Designing a nanobody against an ATP-cone domain-containing protein

The target is an ATP-cone domain-containing protein from Candidatus Saccharibacteria, and the sequence used may be just one domain of it. Its site is mostly helical, mixing charged side chains with a hydrophobic patch. All structures and binding effects here are computed, not measured.

Target sequence: MVDTMLVKRGGGLEAYDPAKLRSSLAAACKSVRAPEGEAETSAALAVARVERWLMGRPEVTTADIRRKAAEALVVYNPEAAYIYQQHKNIS

Starting nanobody: DVQLQESGGGLVQAGGSLRLSCAASGSVSSFDVMGWWRQAPGKEREFVARILMGRYPGLADSVKGRFTISIDSAENTLALQMNRLKPEDTAVYYCFADLRGDYWGQGTQVTVSS

A model of the two together, with the target as the first chain:
Amino acid sequence: MVDTMLVKRGGGLEAYDPAKLRSSLAAACKSVRAPEGEAETSAALAVARVERWLMGRPEVTTADIRRKAAEALVVYNPEAAYIYQQHKNIS
Amino acid sequence: DVQLQESGGGLVQAGGSLRLSCAASGSVSSFDVMGWWRQAPGKEREFVARILMGRYPGLADSVKGRFTISIDSAENTLALQMNRLKPEDTAVYYCFADLRGDYWGQGTQVTVSS
């Protein structure tokens, strides 16, 4: 994956961390009672979809990546996507 | 390029059943997701059911207990068994597939009369 930086709300930069995103998406799936295997699969596929969007983008905001992650998760678990979109502490 | 073809729609009385099928130009079990979305007149397209990695079925709450989603490996089709149909199930049903991109069928009409 290319070296994308996240621009935080305060203006600071953070490197994109796919493991952190994957964990947050899996947690959202588990919060709506998806079995662990299904939750991990959904999260992995959603991360792959987000990473296709990130290609060629050196910087995105944390809000952008959260929005794109929610959009990606809709394909695999719409209920989890809704919860993820509403909850700041999941990411 | 993935091509999807729905069949099995039609007119049915409330309480009846229909079985939708979706044929794909590739192996139905090789997709990351296959599933069904529906769109009623004047409404946005809404999720109905999907199978994740050919393995994990998931259904919208509004159809749980009435609909079943499955893959028919022998026929290479995705199926949606719809039982105890209600007038609010009336919609165009679209087959959907994800494999590094979104693919949609042309849709099949399901009409449930009172």
């Amino acid at each position: 994956m290319v070296d994308t930086m996240l621009v935080k709300r305060g203006g600071g930069l953070e490197a994109y961390d796919p493991a952190k995103l994957r964990s947050s998406l899996a947690a959202a799936c588990k919060s709506v009672r998806a079995p662990e295997g299904e939750a991990e699969t959904s999260a992995a596929l959603a991360v792959a979809r987000v990473e296709r969007w990130l290609m060629g983008r050196p910087e995105v905001t944390t809000a952008d990546i959260r929005r794109k992650a929610a959009e990606a998760l809709v394909v695999y678990n719409p209920e989890a996507a809704y919860i993820y979109q509403q909850h700041k502490n999941i990411s | 390029d993935v091509q999807l073809q729905e069949s099995g729609g039609g007119l049915v009385q409330a309480g009846g059943s229909l079985r939708l099928s979706c044929a794909a130009s590739g192996s139905v079990s090789s997709f990351d997701v296959m599933g069904w979305w529906r769109q009623a007149p004047g409404k946005e397209r809404e999720f109905v059911a999907r199978i994740l990695m050919g393995r994990y079925p998931g259904l919208a709450d509004s159809v749980k207990g009435r609909f079943t989603i499955s893959i028919d490996s022998a026929e290479n089709t995705l199926a949606l068994q719809m039982n105890r149909l209600k007038p609010e199930d009336t919609a165009v049903y679209y087959c959907f597939a994800d494999l590094r991109g979104d693919y949609w069928g042309q849709g099949t009409q399901v009409t449930v009369s009172s």

Numbering runs sequentially along each chain, without an antibody scheme. On the target, one stretch presents Gly37, Glu38, Thr41, Ser42, Leu45, Arg49 and Arg52, and another runs from Val74 to Glu79. The nanobody meets them with its three CDR loops and part of its framework. Each candidate makes one swap in the current lead, initially the starting nanobody.

Predicted binding by the Y56A variant trails far behind the current lead. The binder's Tyr56, in CDR2, lies against the target's Gly37 and Glu38. With alanine, no reliable binding arrangement emerges. Glycine leaves a helix surface open for a large side chain to cover, and a methyl group is probably too small.

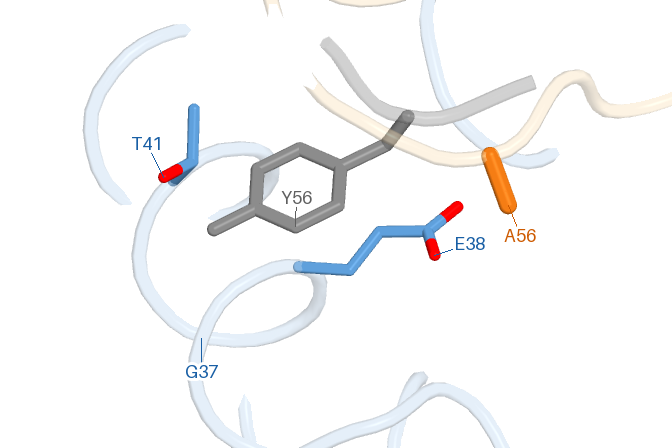
Y56A beside the target's Gly37, Glu38 and Thr41, with the old side chain gray, the new one orange and target residues blue. In every panel, a dashed line is a polar contact in that particular model; the text follows the consensus of the predictions, so the two can differ.

For Y56H, the computed change is a decrease in binding. Histidine still reaches the target's Glu38 but leaves Gly37. Nearby, the binder's Leu52 loses target Ser42, and its Met53 moves from target Leu45 to Thr41. A smaller, more polar ring may cover this surface less well.

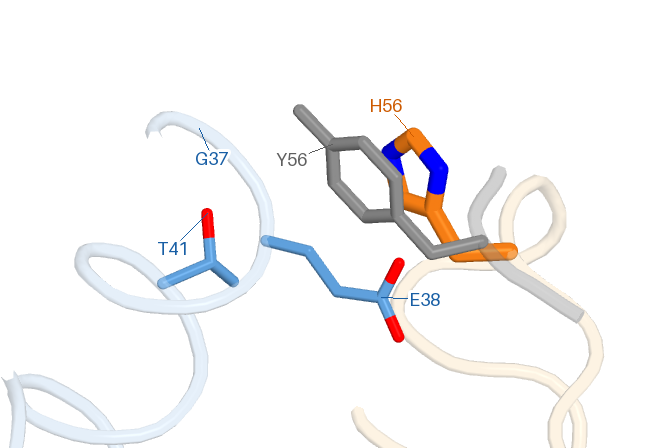
Y56H with the target's Gly37, Glu38 and Thr41.

With D32L, the modelled interaction is undermined. In CDR1, both aspartate and leucine rest against the target's Leu45, while the binder's Asp98 loses its packing with target Tyr76. Pairing leucine with leucine sounds attractive, but it brings no new partner, and the contacts do not clearly explain the decline.

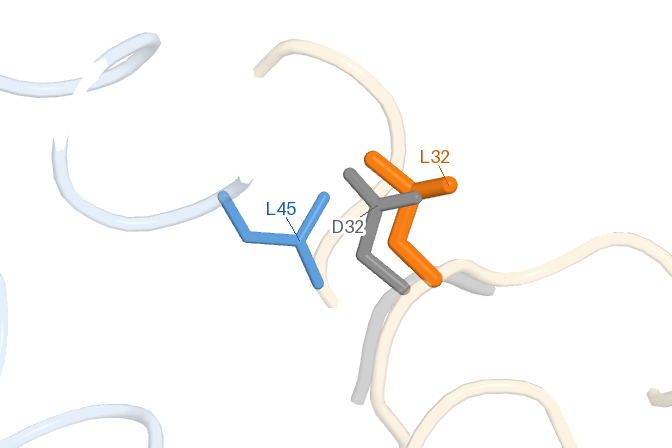
D32L with the target's Leu45.

Compared with the current lead, G58R is predicted to bind better. The binder's Gly58, in CDR2, has no lasting contact, whereas arginine forms a salt bridge with the target's Glu38 and leans on Asn77. The binder's Leu52 also shifts from target Tyr76 to Glu38, and its Met53 from Leu45 to Thr41. A long, positive side chain within reach of a carboxylate likely explains the gain. This candidate becomes the current lead.

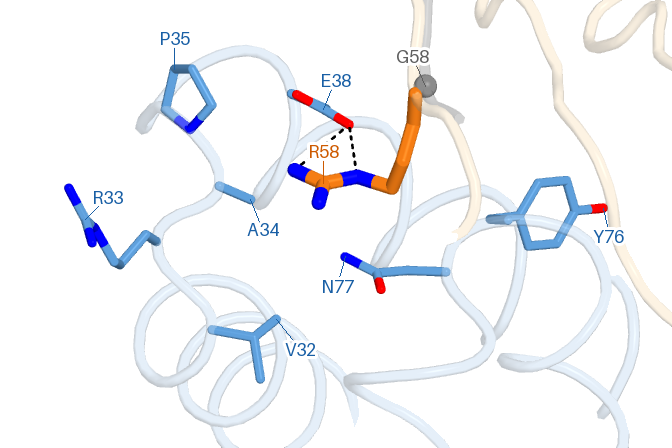
G58R among target residues including Glu38, Tyr76 and Asn77.

The binder with R100Y is expected to hold the target less tightly than the current lead. Position 100, in CDR3, only grazes the target's Arg52 with either side chain, and the binder's Met53 slips back from target Thr41 to Leu45. Removing a positive charge near another might seem helpful, but the ring finds no real partner.

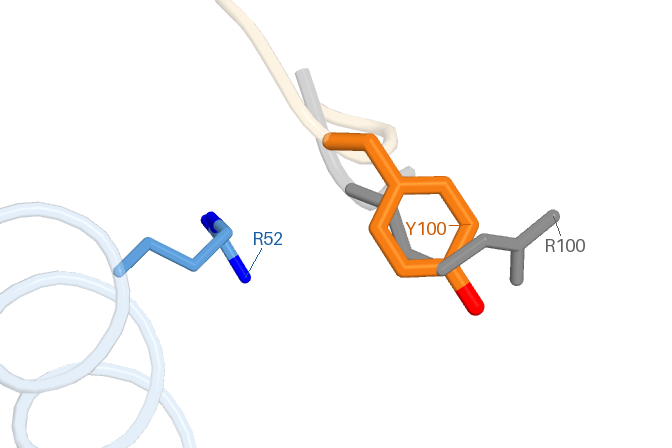
R100Y with the target's Arg52.

Against the target, V33I is predicted to perform far worse than the current lead. The binder's Val33, in CDR1, sits against target Tyr76, and isoleucine reaches Val75 as well. Around it, the binder's Leu52 trades target Glu38 for Tyr76, Met53 loses Thr41, and Asp98 stops packing against Tyr76. The extra carbon may crowd an already snug spot.

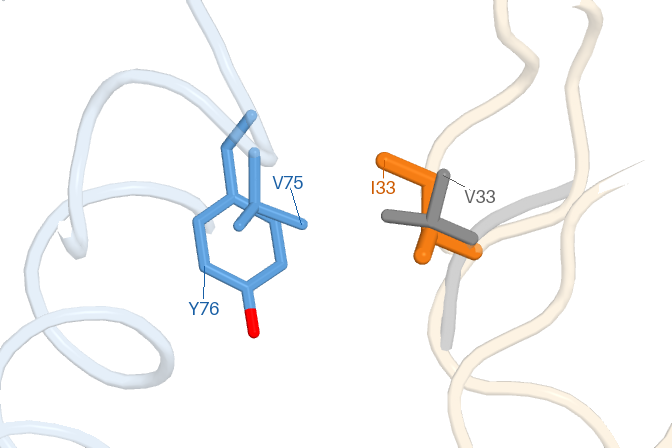
V33I with the target's Val75 and Tyr76.

Modelled binding by the R58N variant falls short of the current lead. The binder's short, neutral asparagine loses the salt bridge and only brushes the target's Glu38 and Asn77. No other contacts change, which supports the inference that arginine's reach and charge matter here.

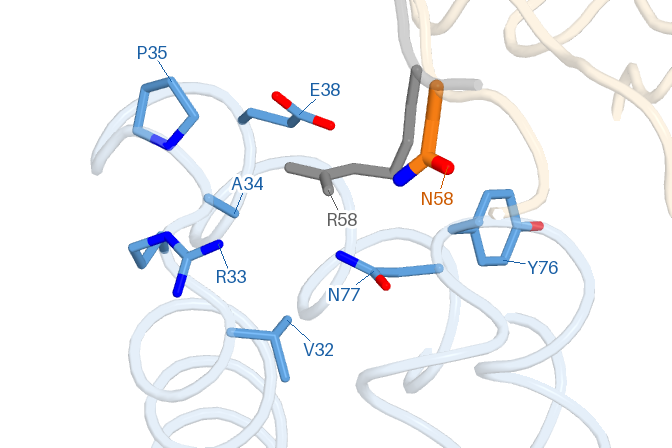
R58N among target residues including Glu38, Tyr76 and Asn77.

For R100G, the prediction is essentially no change in binding. Glycine, like arginine, is marginal to the target's Arg52. The binder's Arg50 gains packing with target Tyr76, while Leu52 loses Ser42 and Asp98 loosens from Val75 and Tyr76. The arginine at 100 seems to contribute little, though the current lead keeps it.

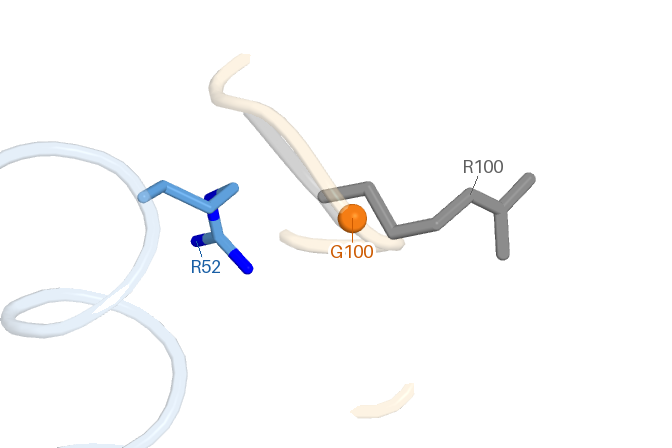
R100G with the target's Arg52.

R50K weakens the predicted interaction. The binder's Arg50, in CDR2, makes a salt bridge to target Glu38 and a hydrogen bond to the backbone of Tyr76. Lysine keeps both and adds packing against Tyr76, so the contacts do not account for the result. Arginine's broad, flat guanidinium group may span these partners with better geometry.

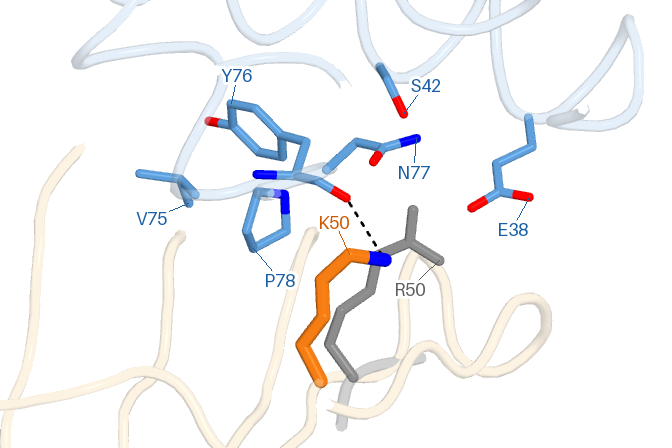
R50K among target residues including Glu38 and Tyr76.

Set beside the current lead, Y56L comes out about equivalent in computed binding and is not carried forward. Leucine keeps the target's Glu38 but leaves Gly37, with some packing also lost at the binder's Leu52 and Asp98. Histidine left Gly37 too and fared worse, albeit before G58R, so hydrophobic bulk may matter more here than aromaticity.

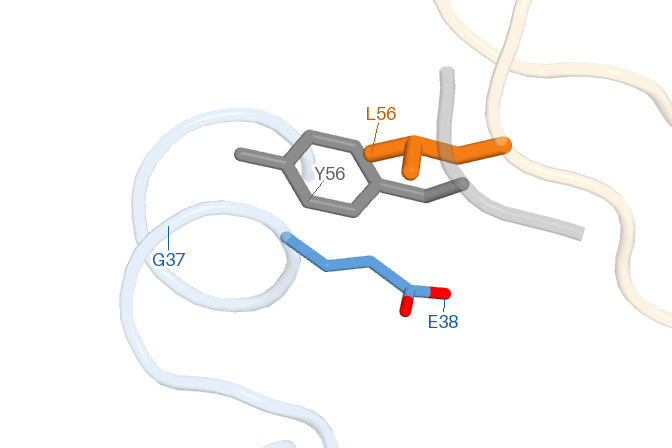
Y56L with the target's Gly37 and Glu38.

The binder with R50Y is predicted to bind far less strongly than the current lead. The complex no longer settles into a dependable arrangement. Tyrosine cannot replace the binder's salt bridge to target Glu38, and its rigid ring may fit poorly where arginine reached the Tyr76 backbone.

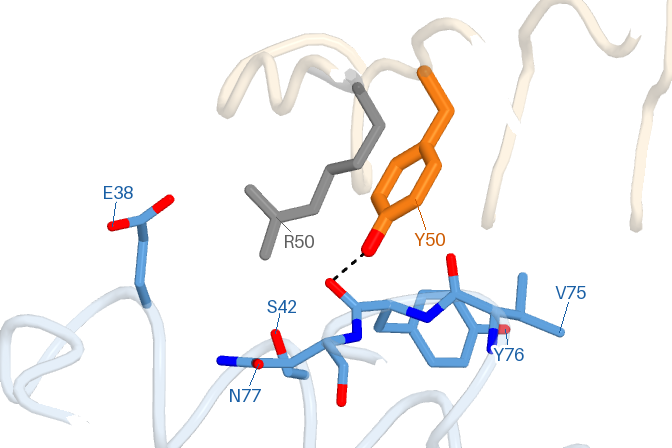
R50Y among target residues including Glu38 and Tyr76.

In the modelling, L52H performs far worse against the target than the current lead. The binder's Leu52, in CDR2, nestles against target Glu38, Thr41 and Ser42, while the histidine variant cannot be placed with confidence. Although those neighbors are polar, the spot appears to suit an aliphatic side chain better than a flat, polar ring.

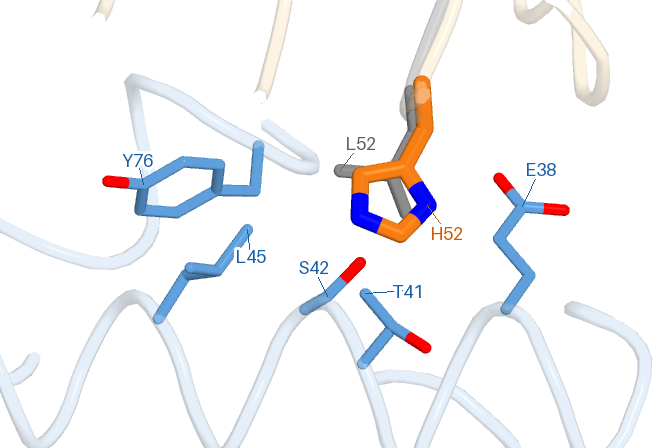
L52H, laid onto the earlier design's pose, with the target's Glu38, Thr41, Ser42, Leu45 and Tyr76.

Predicted binding by the F96L variant lags behind the current lead. The binder's Phe96, in CDR3, presses against target Val75, which leucine hardly reaches. Both are hydrophobic, so the loss probably reflects the ring's greater length and surface.

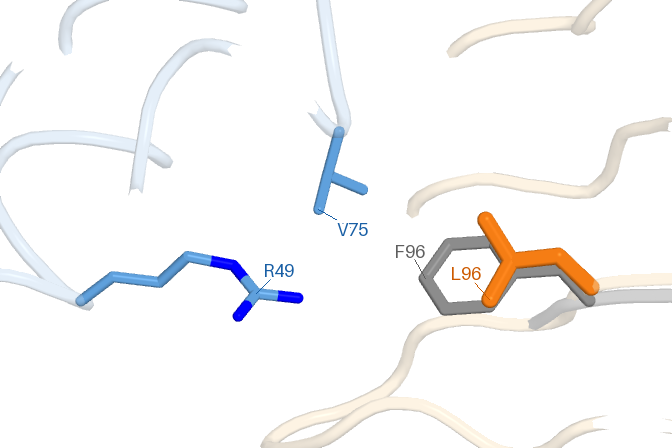
F96L with the target's Arg49 and Val75.

For D102Q, computed binding decreases. The binder's Asp102, in CDR3, forms a salt bridge with target Arg49, whereas neutral glutamine only skims Arg49 and Val75. Packing also shifts or is lost at the binder's Leu52, Met53 and Asp98, but the missing charge pair is the simplest explanation.

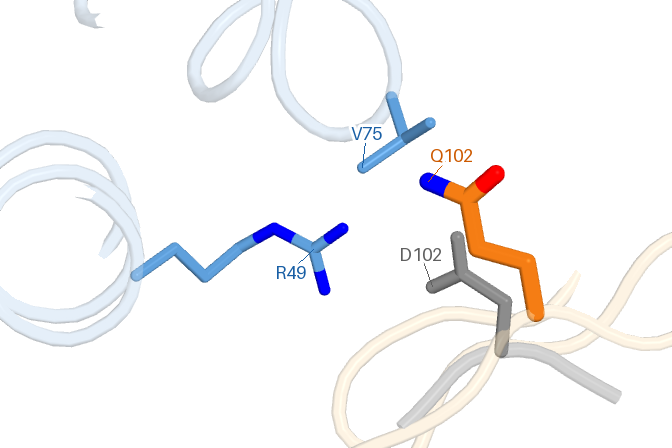
D102Q with the target's Arg49 and Val75.

With R100F, the interaction is predicted to weaken. Phenylalanine stays at the fringe of the target's Arg52, while the binder's Met53 loses target Thr41 and its Asp98 loses Val75. Both aromatic swaps here fare worse while glycine is tolerated, so a bulky ring may disturb CDR3, though the local contacts do not show how.

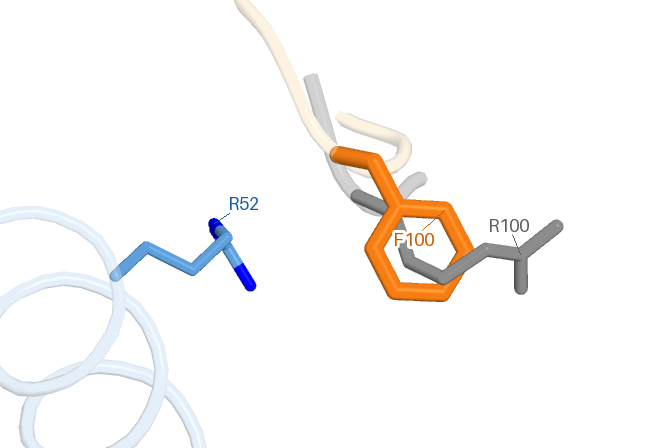
R100F with the target's Arg52.

Relative to the current lead, Y56W is predicted to bind better. The binder's tryptophan keeps the target's Gly37 and Glu38 and extends to Thr41. Its larger, mostly nonpolar ring system likely covers more of the helix, consistent with the results for alanine, histidine and leucine. This swap is carried forward.

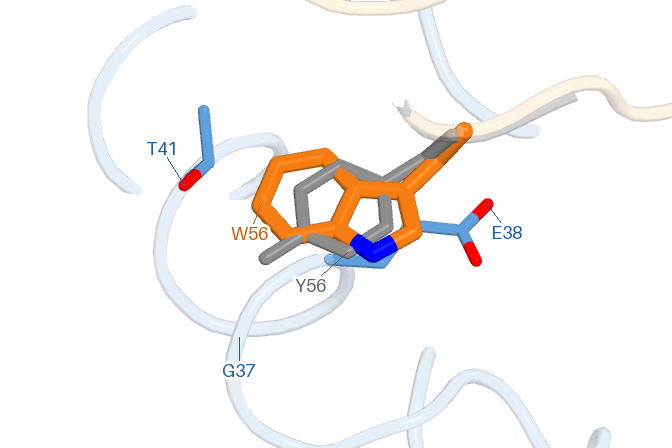
Y56W with the target's Gly37, Glu38 and Thr41.

The best design overall is G58R+Y56W. Its predicted binding is far better than that of the starting nanobody, and its interface is modelled with confidence.

Final nanobody: DVQLQESGGGLVQAGGSLRLSCAASGSVSSFDVMGWWRQAPGKEREFVARILMGRWPRLADSVKGRFTISIDSAENTLALQMNRLKPEDTAVYYCFADLRGDYWGQGTQVTVSS

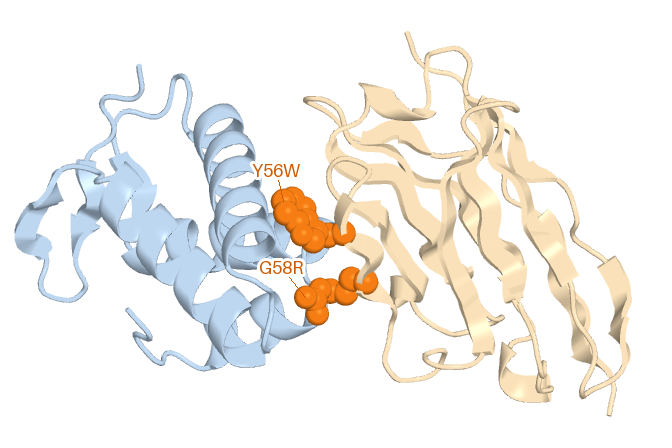
The whole final complex, with the target pale blue, the binder pale orange and the side chains changed by G58R+Y56W as orange spheres.

The predictions favor a binder that surrounds the target's Glu38, with arginines at binder positions 50 and 58, leucine at 52, and a large hydrophobic side chain at 56, where tryptophan does best. Target Arg49 calls for negative charge, supplied by the binder's Asp102 and the untested Asp98. Target Val75 and Tyr76 suit a close fit from phenylalanine at binder position 96 and valine at 33. The binder's framework Trp37 and Phe47 cover target Val74 and Pro78, and its Asp61 lies near the like-charged target Glu79, but none of these is varied.

The predictions argue against neutralizing the binder's salt bridges, substituting lysine at 50, or placing small or more polar residues at 56. They also discourage histidine at 52, leucine at 32 or 96, extra bulk at 33, and aromatic rings at 100.